Side-chain changes in a minibinder for a putative ScnA-like protein

The target is a putative ScnA-like protein from Pseudomonadota, possibly a single domain of it.

Target sequence: MPLFHAGERIRVLDLGKAGHVRIPAYVRGHVGTVVQFCGVFLNPEDLAIGNAGGCVVGCYRVEFLQTDLWTDYSEYPDDTLVTEIYEHWMEPAHG

Starting binder sequence: MSSNNKIRIYLLKLIFETENGEFEGEILLLRTRPPKMSKYGIEDIKFKAKDYLIERGISPKGVKIKEIEVYKNGILLKKYKVIIELQ

The two are predicted to dock like this:
Amino acid sequence: MPLFHAGERIRVLDLGKAGHVRIPAYVRGHVGTVVQFCGVFLNPEDLAIGNAGGCVVGCYRVEFLQTDLWTDYSEYPDDTLVTEIYEHWMEPAHG
Amino acid sequence: MSSNNKIRIYLLKLIFETENGEFEGEILLLRTRPPKMSKYGIEDIKFKAKDYLIERGISPKGVKIKEIEVYKNGILLKKYKVIIELQ
Repeated sequence: MPLFHAGERIRVLDLGKAGHVRIPAYVRGHVGTVVQFCGVFLNPEDLAIGNAGGCVVGCYRVEFLQTDLWTDYSEYPDDTLVTEIYEHWMEPAHG
Repeated sequence: MSSNNKIRIYLLKLIFETENGEFEGEILLLRTRPPKMSKYGIEDIKFKAKDYLIERGISPKGVKIKEIEVYKNGILLKKYKVIIELQ
């Protein structure tokens, strides 16, 4: 069963991992809204080092308000960004 | 937020330039508005482009994006000539 549900507010953690990880730096620490559960996948940080025996993790599409991501945001004020966030980078948020 | 706007899928066809030549790739962006070549849009494009290359075993070092075509539902919306260094 998915850990998070559509409409749920979550905060993206910053796990401090080196190199290119599948979580954009500009969403880390920010709160977004779960749009959908995408399924379970081998942890991409394990795959990046050649470990196909790693744990599976859930993957979610999460929607962020662009004005929340960029302090000087000056485009469409209601525009959003949706990206994939893996569950080990997510925690519940209430606002 | 999401209740006021429909999330759309934009396909971006990218032309990558390397010291060894050019090649094409593509990424998906999910947005309520068409992506722009603003600093915000460029950061998202850079992240997705680097991810695309790394998944295919291509180092982003020394790679540039020279052209971006933005599609919605198979229809070309806009074409940009750019110089975006990935790393």

All structures and binding changes described here are predictions from a computer model, not measurements.

The first round makes two changes to the starting binder, L30K and R33M. L30, on a strand, packs against target R61 and V82, while R33, in a loop, lies against target Y76 and D79 and forms a salt bridge with D78. The pair is predicted to be harmless but no better, so the starting design remains the incumbent. K30 keeps the backbone hydrogen bond to V82 and pairs with target E84, but brings a positive charge near R61. M33 keeps the packing and loses the salt bridge. These gains and losses may cancel.

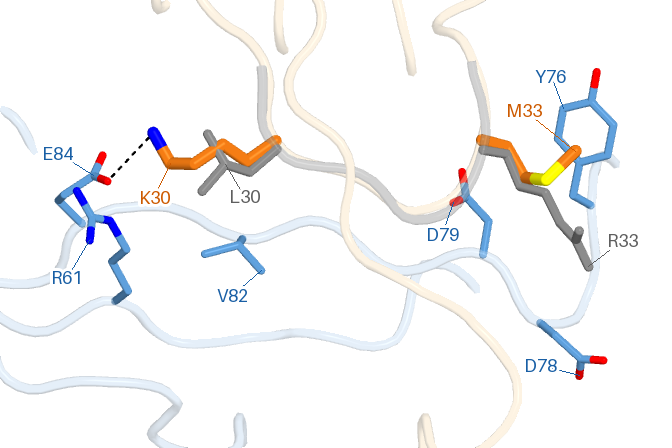
Binder changes L30K and R33M near target R61, Y76, D78, D79, V82 and E84, with old side chains gray, new ones orange and target residues blue. Here and below, any dashes link polar atoms that lie close in one sampled model; the discussion ignores those that don't recur across predictions.

Next, F47R replaces a helix residue that rests on target H20, R22, I23 and P24. Computed binding goes down, and the change is dropped. The model cannot place this variant reliably, so its contacts are unknown. A flexible cation is probably a poor substitute for a flat, nonpolar ring on a patch that already contains an arginine.

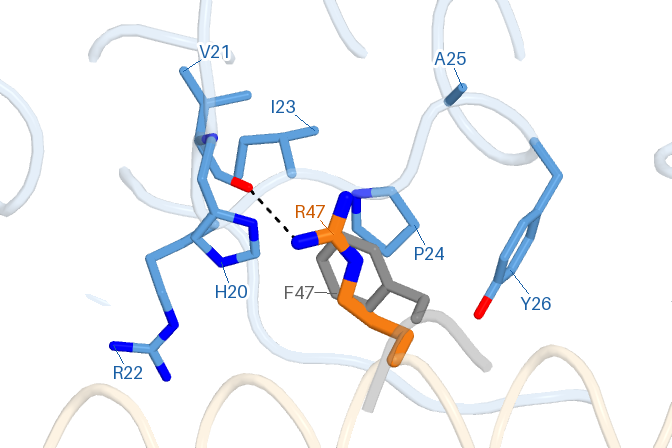
Binder change F47R with the target stretch from H20 to Y26.

K50I alters a residue on the same helix that only grazes target H20. The calculation is indifferent, and the incumbent stays. I50 does pack against H20, but that contact appears to add little.

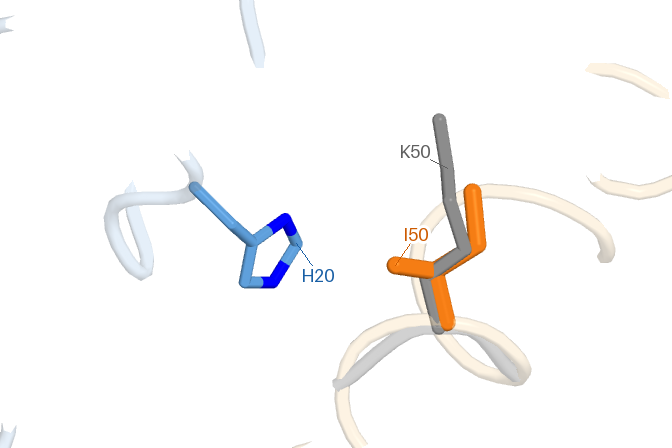
Binder change K50I beside target H20.

The following round combines L30M with R31Q. The binder's leucine sits on target R61 and V82, and its arginine brushes target Q66, D79, T80 and L81. Together the changes are predicted to stabilize the complex, and this design becomes the incumbent. M30 preserves the leucine's contacts, and Q31 settles against L81. Nearby, binder T32 gains a backbone hydrogen bond with T80, binder R33 moves its salt bridge from D78 to D79, and binder K36 pairs with target E75. The strand and its adjoining loop may fit better as a unit, though neither change can be credited alone.

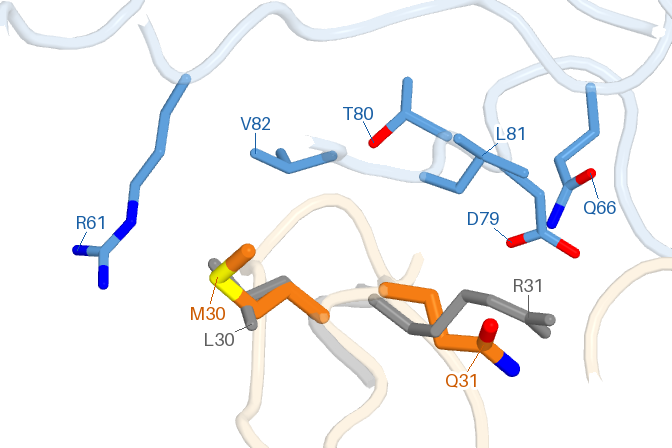
Binder changes L30M and R31Q with target R61, Q66, D79, T80, L81 and V82.

K36E and E43D are then tried together. Binder K36 holds the salt bridge to target E75, and binder E43 packs on target W70. The combination is disfavored by the calculation and discarded. E36 now faces a like charge, while the shorter D43 exchanges packing on W70 for a hydrogen bond. Repulsion from the acidic target loop is a plausible cause, but the lost packing could also contribute.

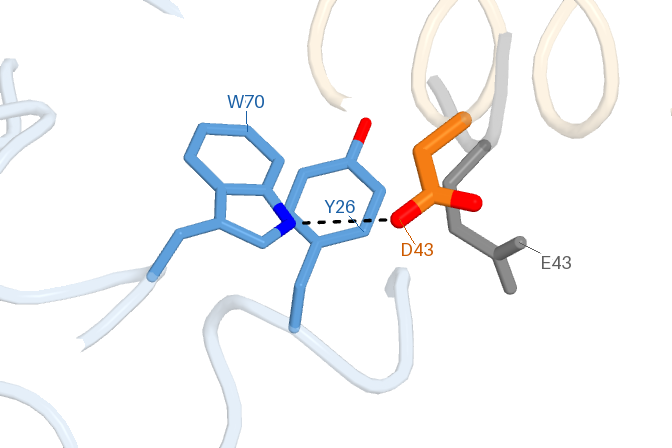
Binder change E43D with target Y26 and W70.

Another round pairs M1I with Y40L. The binder's first residue has no lasting contact with the target, whereas Y40, on the helix, lies against target W70 and Y73. The pair is predicted to be harmful and is not kept. I1 just reaches target D78, and L40 retains W70 but loses Y73. Elsewhere, binder D51 loses its hydrogen bond to target H20. Reduced coverage of the aromatic patch is a likely explanation, although the two changes are not separated.

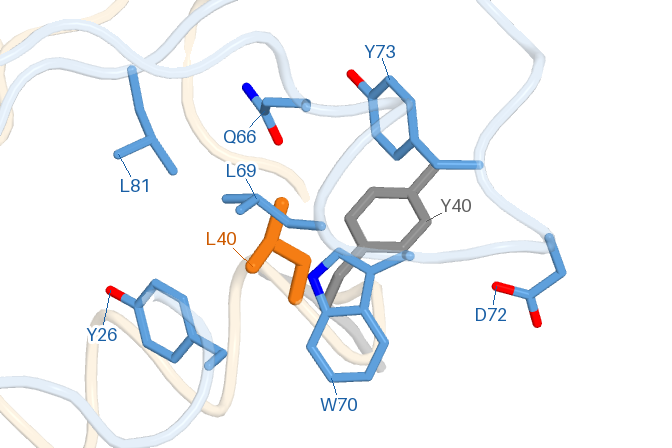
Binder change Y40L among target residues including Y26, W70, D72 and Y73.

M30Y puts a ring where the binder's methionine packs on target R61 and V82. This is predicted to destabilize the complex, so methionine stays. Y30 maintains the backbone hydrogen bond and packing with V82 but no longer rests on R61. Lysine also gave up that packing, with no net cost in its paired round, so the trouble may lie in the bulk and rigidity of the ring.

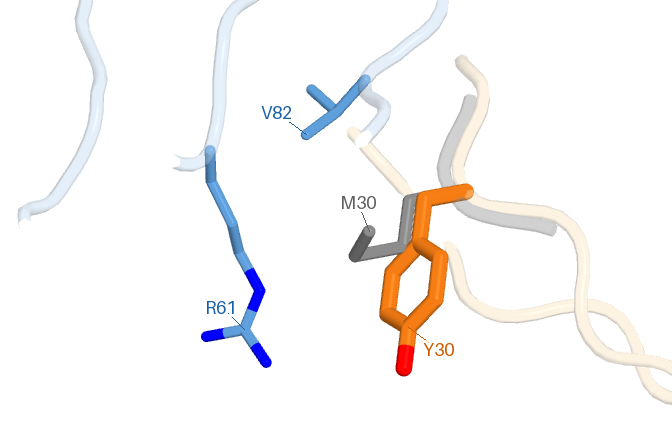
Binder change M30Y with target R61 and V82.

Y40R changes only the binder tyrosine that lies on target W70 and Y73. The calculation disfavors it, and the incumbent is retained. R40 still touches both rings and adds a salt bridge to target D72, so the contacts alone do not explain the result. Taken with the leucine variant, it suggests that this patch prefers an aromatic partner. An exposed salt bridge often gains little because both charges must give up water to form it.

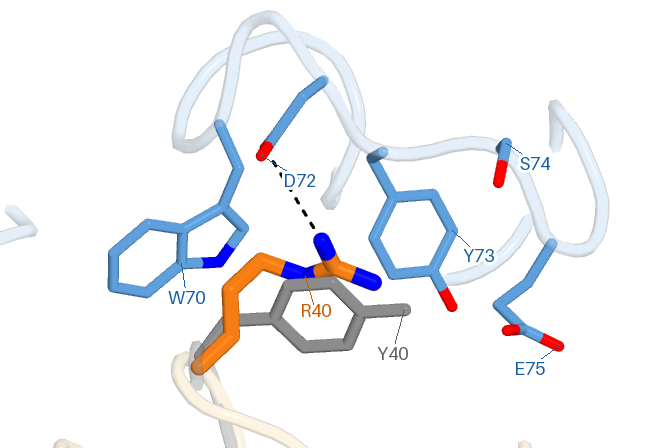
Binder change Y40R with target W70, D72, Y73, S74 and E75.

S3E and L29W come next. Binder S3 makes a hydrogen bond to target D78, and binder L29 has no stable contact with the target. Computed binding is about level, and neither is adopted. Neither new side chain engages the target, while binder Q31 picks up a hydrogen bond to target Q66. The serine's bond seems dispensable, or is offset by such adjustments.

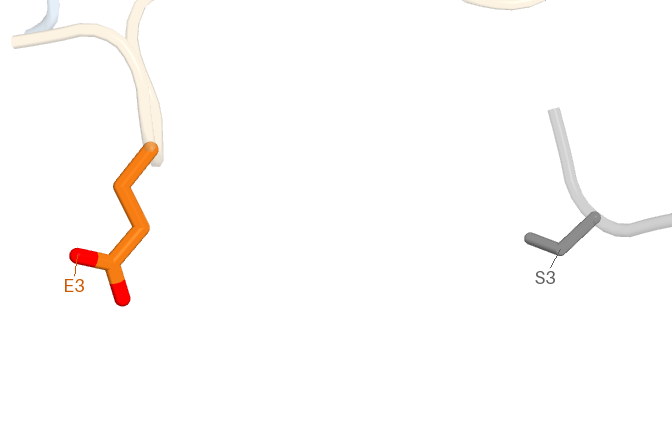
Binder change S3E, with the old binder overlaid on the new pose and no target residue near enough to draw.

K48P replaces a helix lysine that lightly touches target T83. Computed binding falls sharply, and the change is rejected. P48 makes no persistent contact, and binder D44 stops packing on target Y26. The lysine's faint contact can hardly account for so much. Proline lacks the backbone NH needed for helical hydrogen bonding, and it probably distorts the helix right beside binder F47.

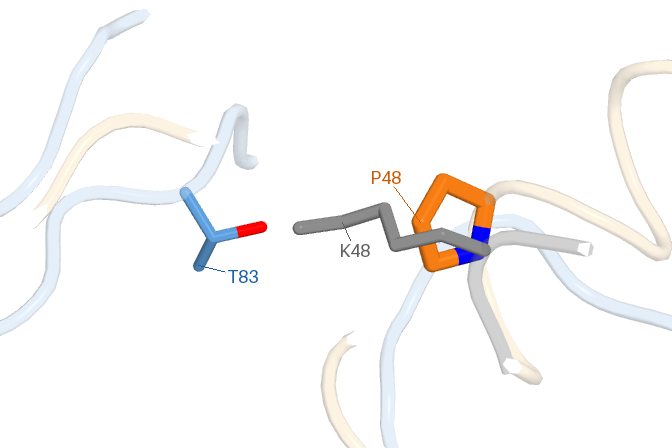
Binder change K48P with target T83.

One helical turn earlier, D44Q alters an aspartate that packs against target Y26 and forms a hydrogen bond with it. The change is predicted to stabilize the complex greatly, and it joins M30 and Q31 in a new incumbent. Q44 gives up that hydrogen bond but packs on both Y26 and target W70, and binder K48 gains a hydrogen bond to target T83. The longer, neutral side chain probably spans the two rings while avoiding the cost of partly burying a carboxylate. Glutamine also suits a helix better than aspartate does.

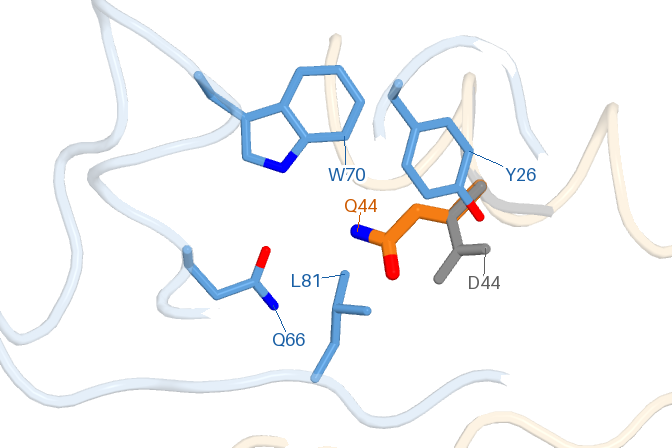
Binder change D44Q with target Y26, Q66, W70 and L81.

E55A removes the binder glutamate that forms a salt bridge with target R22. It is predicted to be harmless, with no gain to justify keeping it. A55 does not reach the target. Binder D51 also pairs with R22, which may make the glutamate redundant.

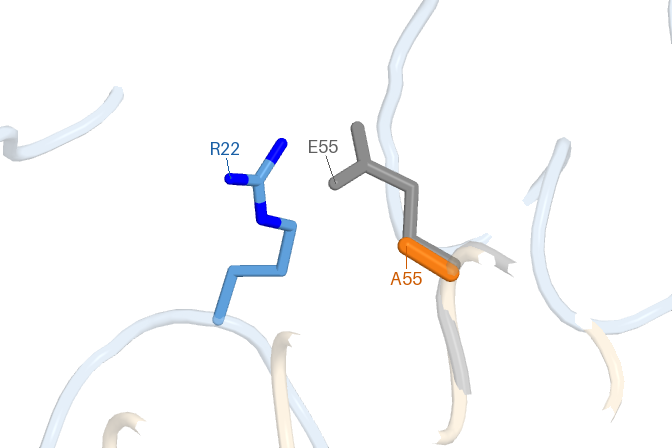
Binder change E55A with target R22.

K6R exchanges a loop lysine that makes no regular contact with the target. Computed binding hardly moves, and the incumbent stands. R6 is equally uninvolved, as might be expected of a conservative swap away from the interface.

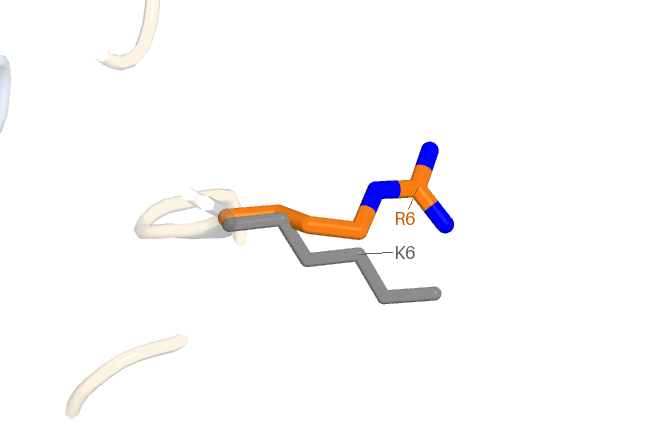
Binder change K6R, with no target residue close enough to show.

A further round joins I7E and K48H. Binder I7 packs on target T80 and V82, and binder K48 has its hydrogen bond to target T83. The calculation neither favors nor disfavors the pair, which is set aside. E7 leaves the target surface, H48 only skims Y26 and T83, and binder R8 gains a salt bridge to target E63. Either the lost contacts are minor or the new one compensates.

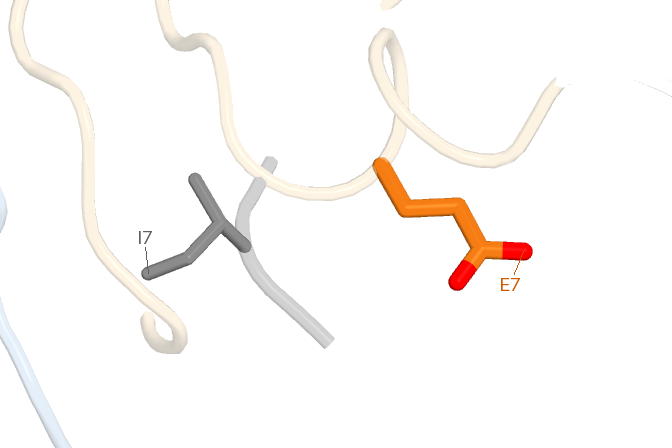
Binder change I7E, with the old binder superimposed on the new pose and no target residue within drawing range.

E55R reverses the charge of the binder residue paired with target R22. Even this is predicted to be harmless, though it does not displace the incumbent. R55 packs against R22 despite their like charges. Since alanine is tolerated too, charge at this position seems to matter little.

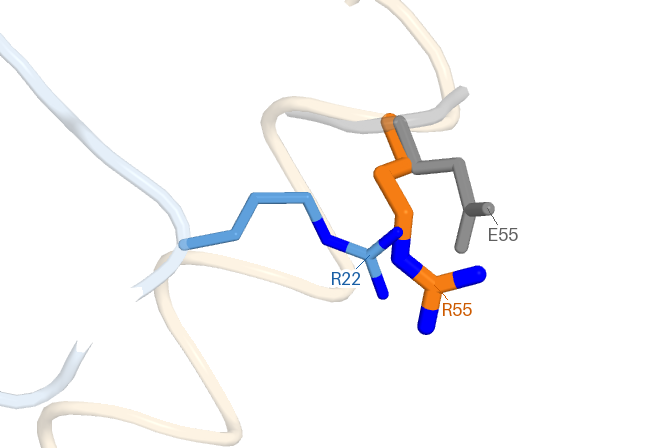
Binder change E55R with target R22.

K50T is then combined with I68V. Binder K50 is at the fringe of target H20, and binder I68 lies on a strand away from the interface. Computed binding is essentially unchanged, and both are left out. V68 stays clear of the target, T50 packs on H20, and binder K48 gains a salt bridge to target E84. As with isoleucine, closer contact from position 50 brings no evident benefit.

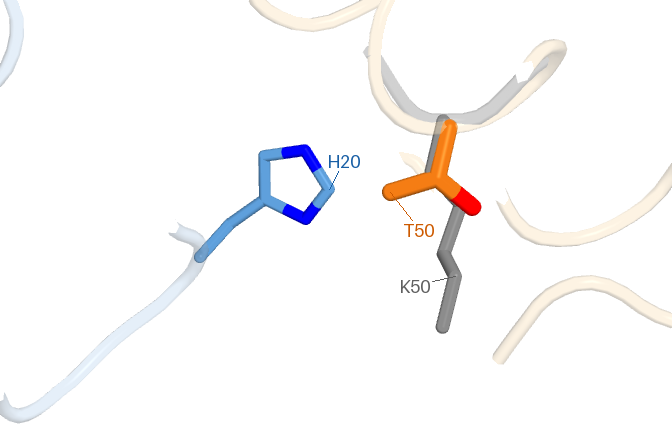
Binder change K50T beside target H20.

K48Q replaces the binder lysine that donates a hydrogen bond to target T83. The calculation shows no real preference, so lysine is kept. Q48 loses the bond and merely brushes target P24 and Y26. That bond therefore seems unlikely to explain the gain from D44Q, and the tolerance of glutamine and histidine supports a backbone explanation for proline's effect.

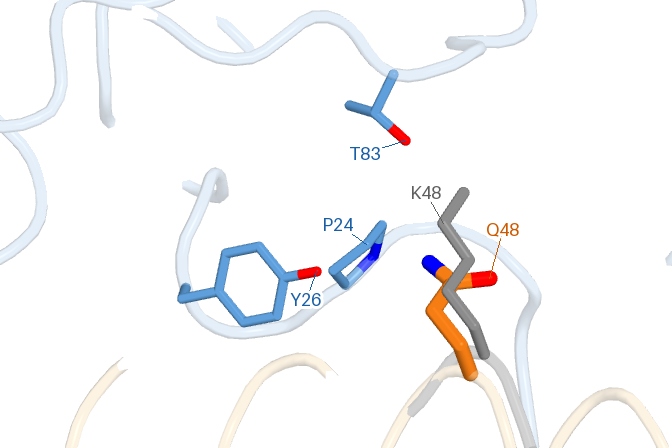
Binder change K48Q with target P24, Y26 and T83.

The best design overall carries L30M, R31Q and D44Q. The calculation favors it strongly over the start and models its interface with confidence.

Final binder sequence: MSSNNKIRIYLLKLIFETENGEFEGEILLMQTRPPKMSKYGIEQIKFKAKDYLIERGISPKGVKIKEIEVYKNGILLKKYKVIIELQ

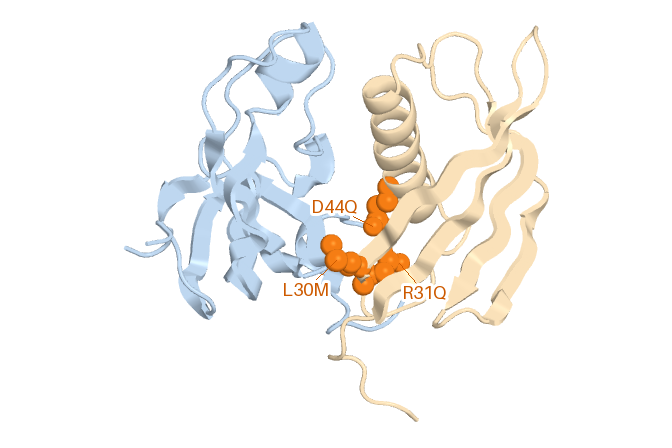
The final complex, with the target pale blue, the binder pale orange and the side chains that differ from the start as orange spheres.

For this target, the predictions favor an unbroken binder helix that covers aromatic and nonpolar surface. They favor phenylalanine at binder position 47 over target H20, R22, I23, P24 and Y26, tyrosine at 40 against target W70 and Y73, and, most clearly, neutral glutamine at 44 across target Y26 and W70. Beside the target's T80 to V82 strand, they favor backbone pairing through binder positions 30 and 32, with flexible M30 and neutral Q31 as a combination. Binder K36 opposite target E75 and binder E43 on target W70 are best kept, though they were tested only together. Binder D51 contacts target H20 and R22 but was never varied.

Binder positions 6, 50 and 55 look permissive, as does 48 if the helix is preserved. The predictions argue against proline at 48, arginine at 40 or 47, tyrosine at 30 and, less certainly, leucine at 40 or an acid at 36. Well-matched packing appears to count for more here than an extra salt bridge.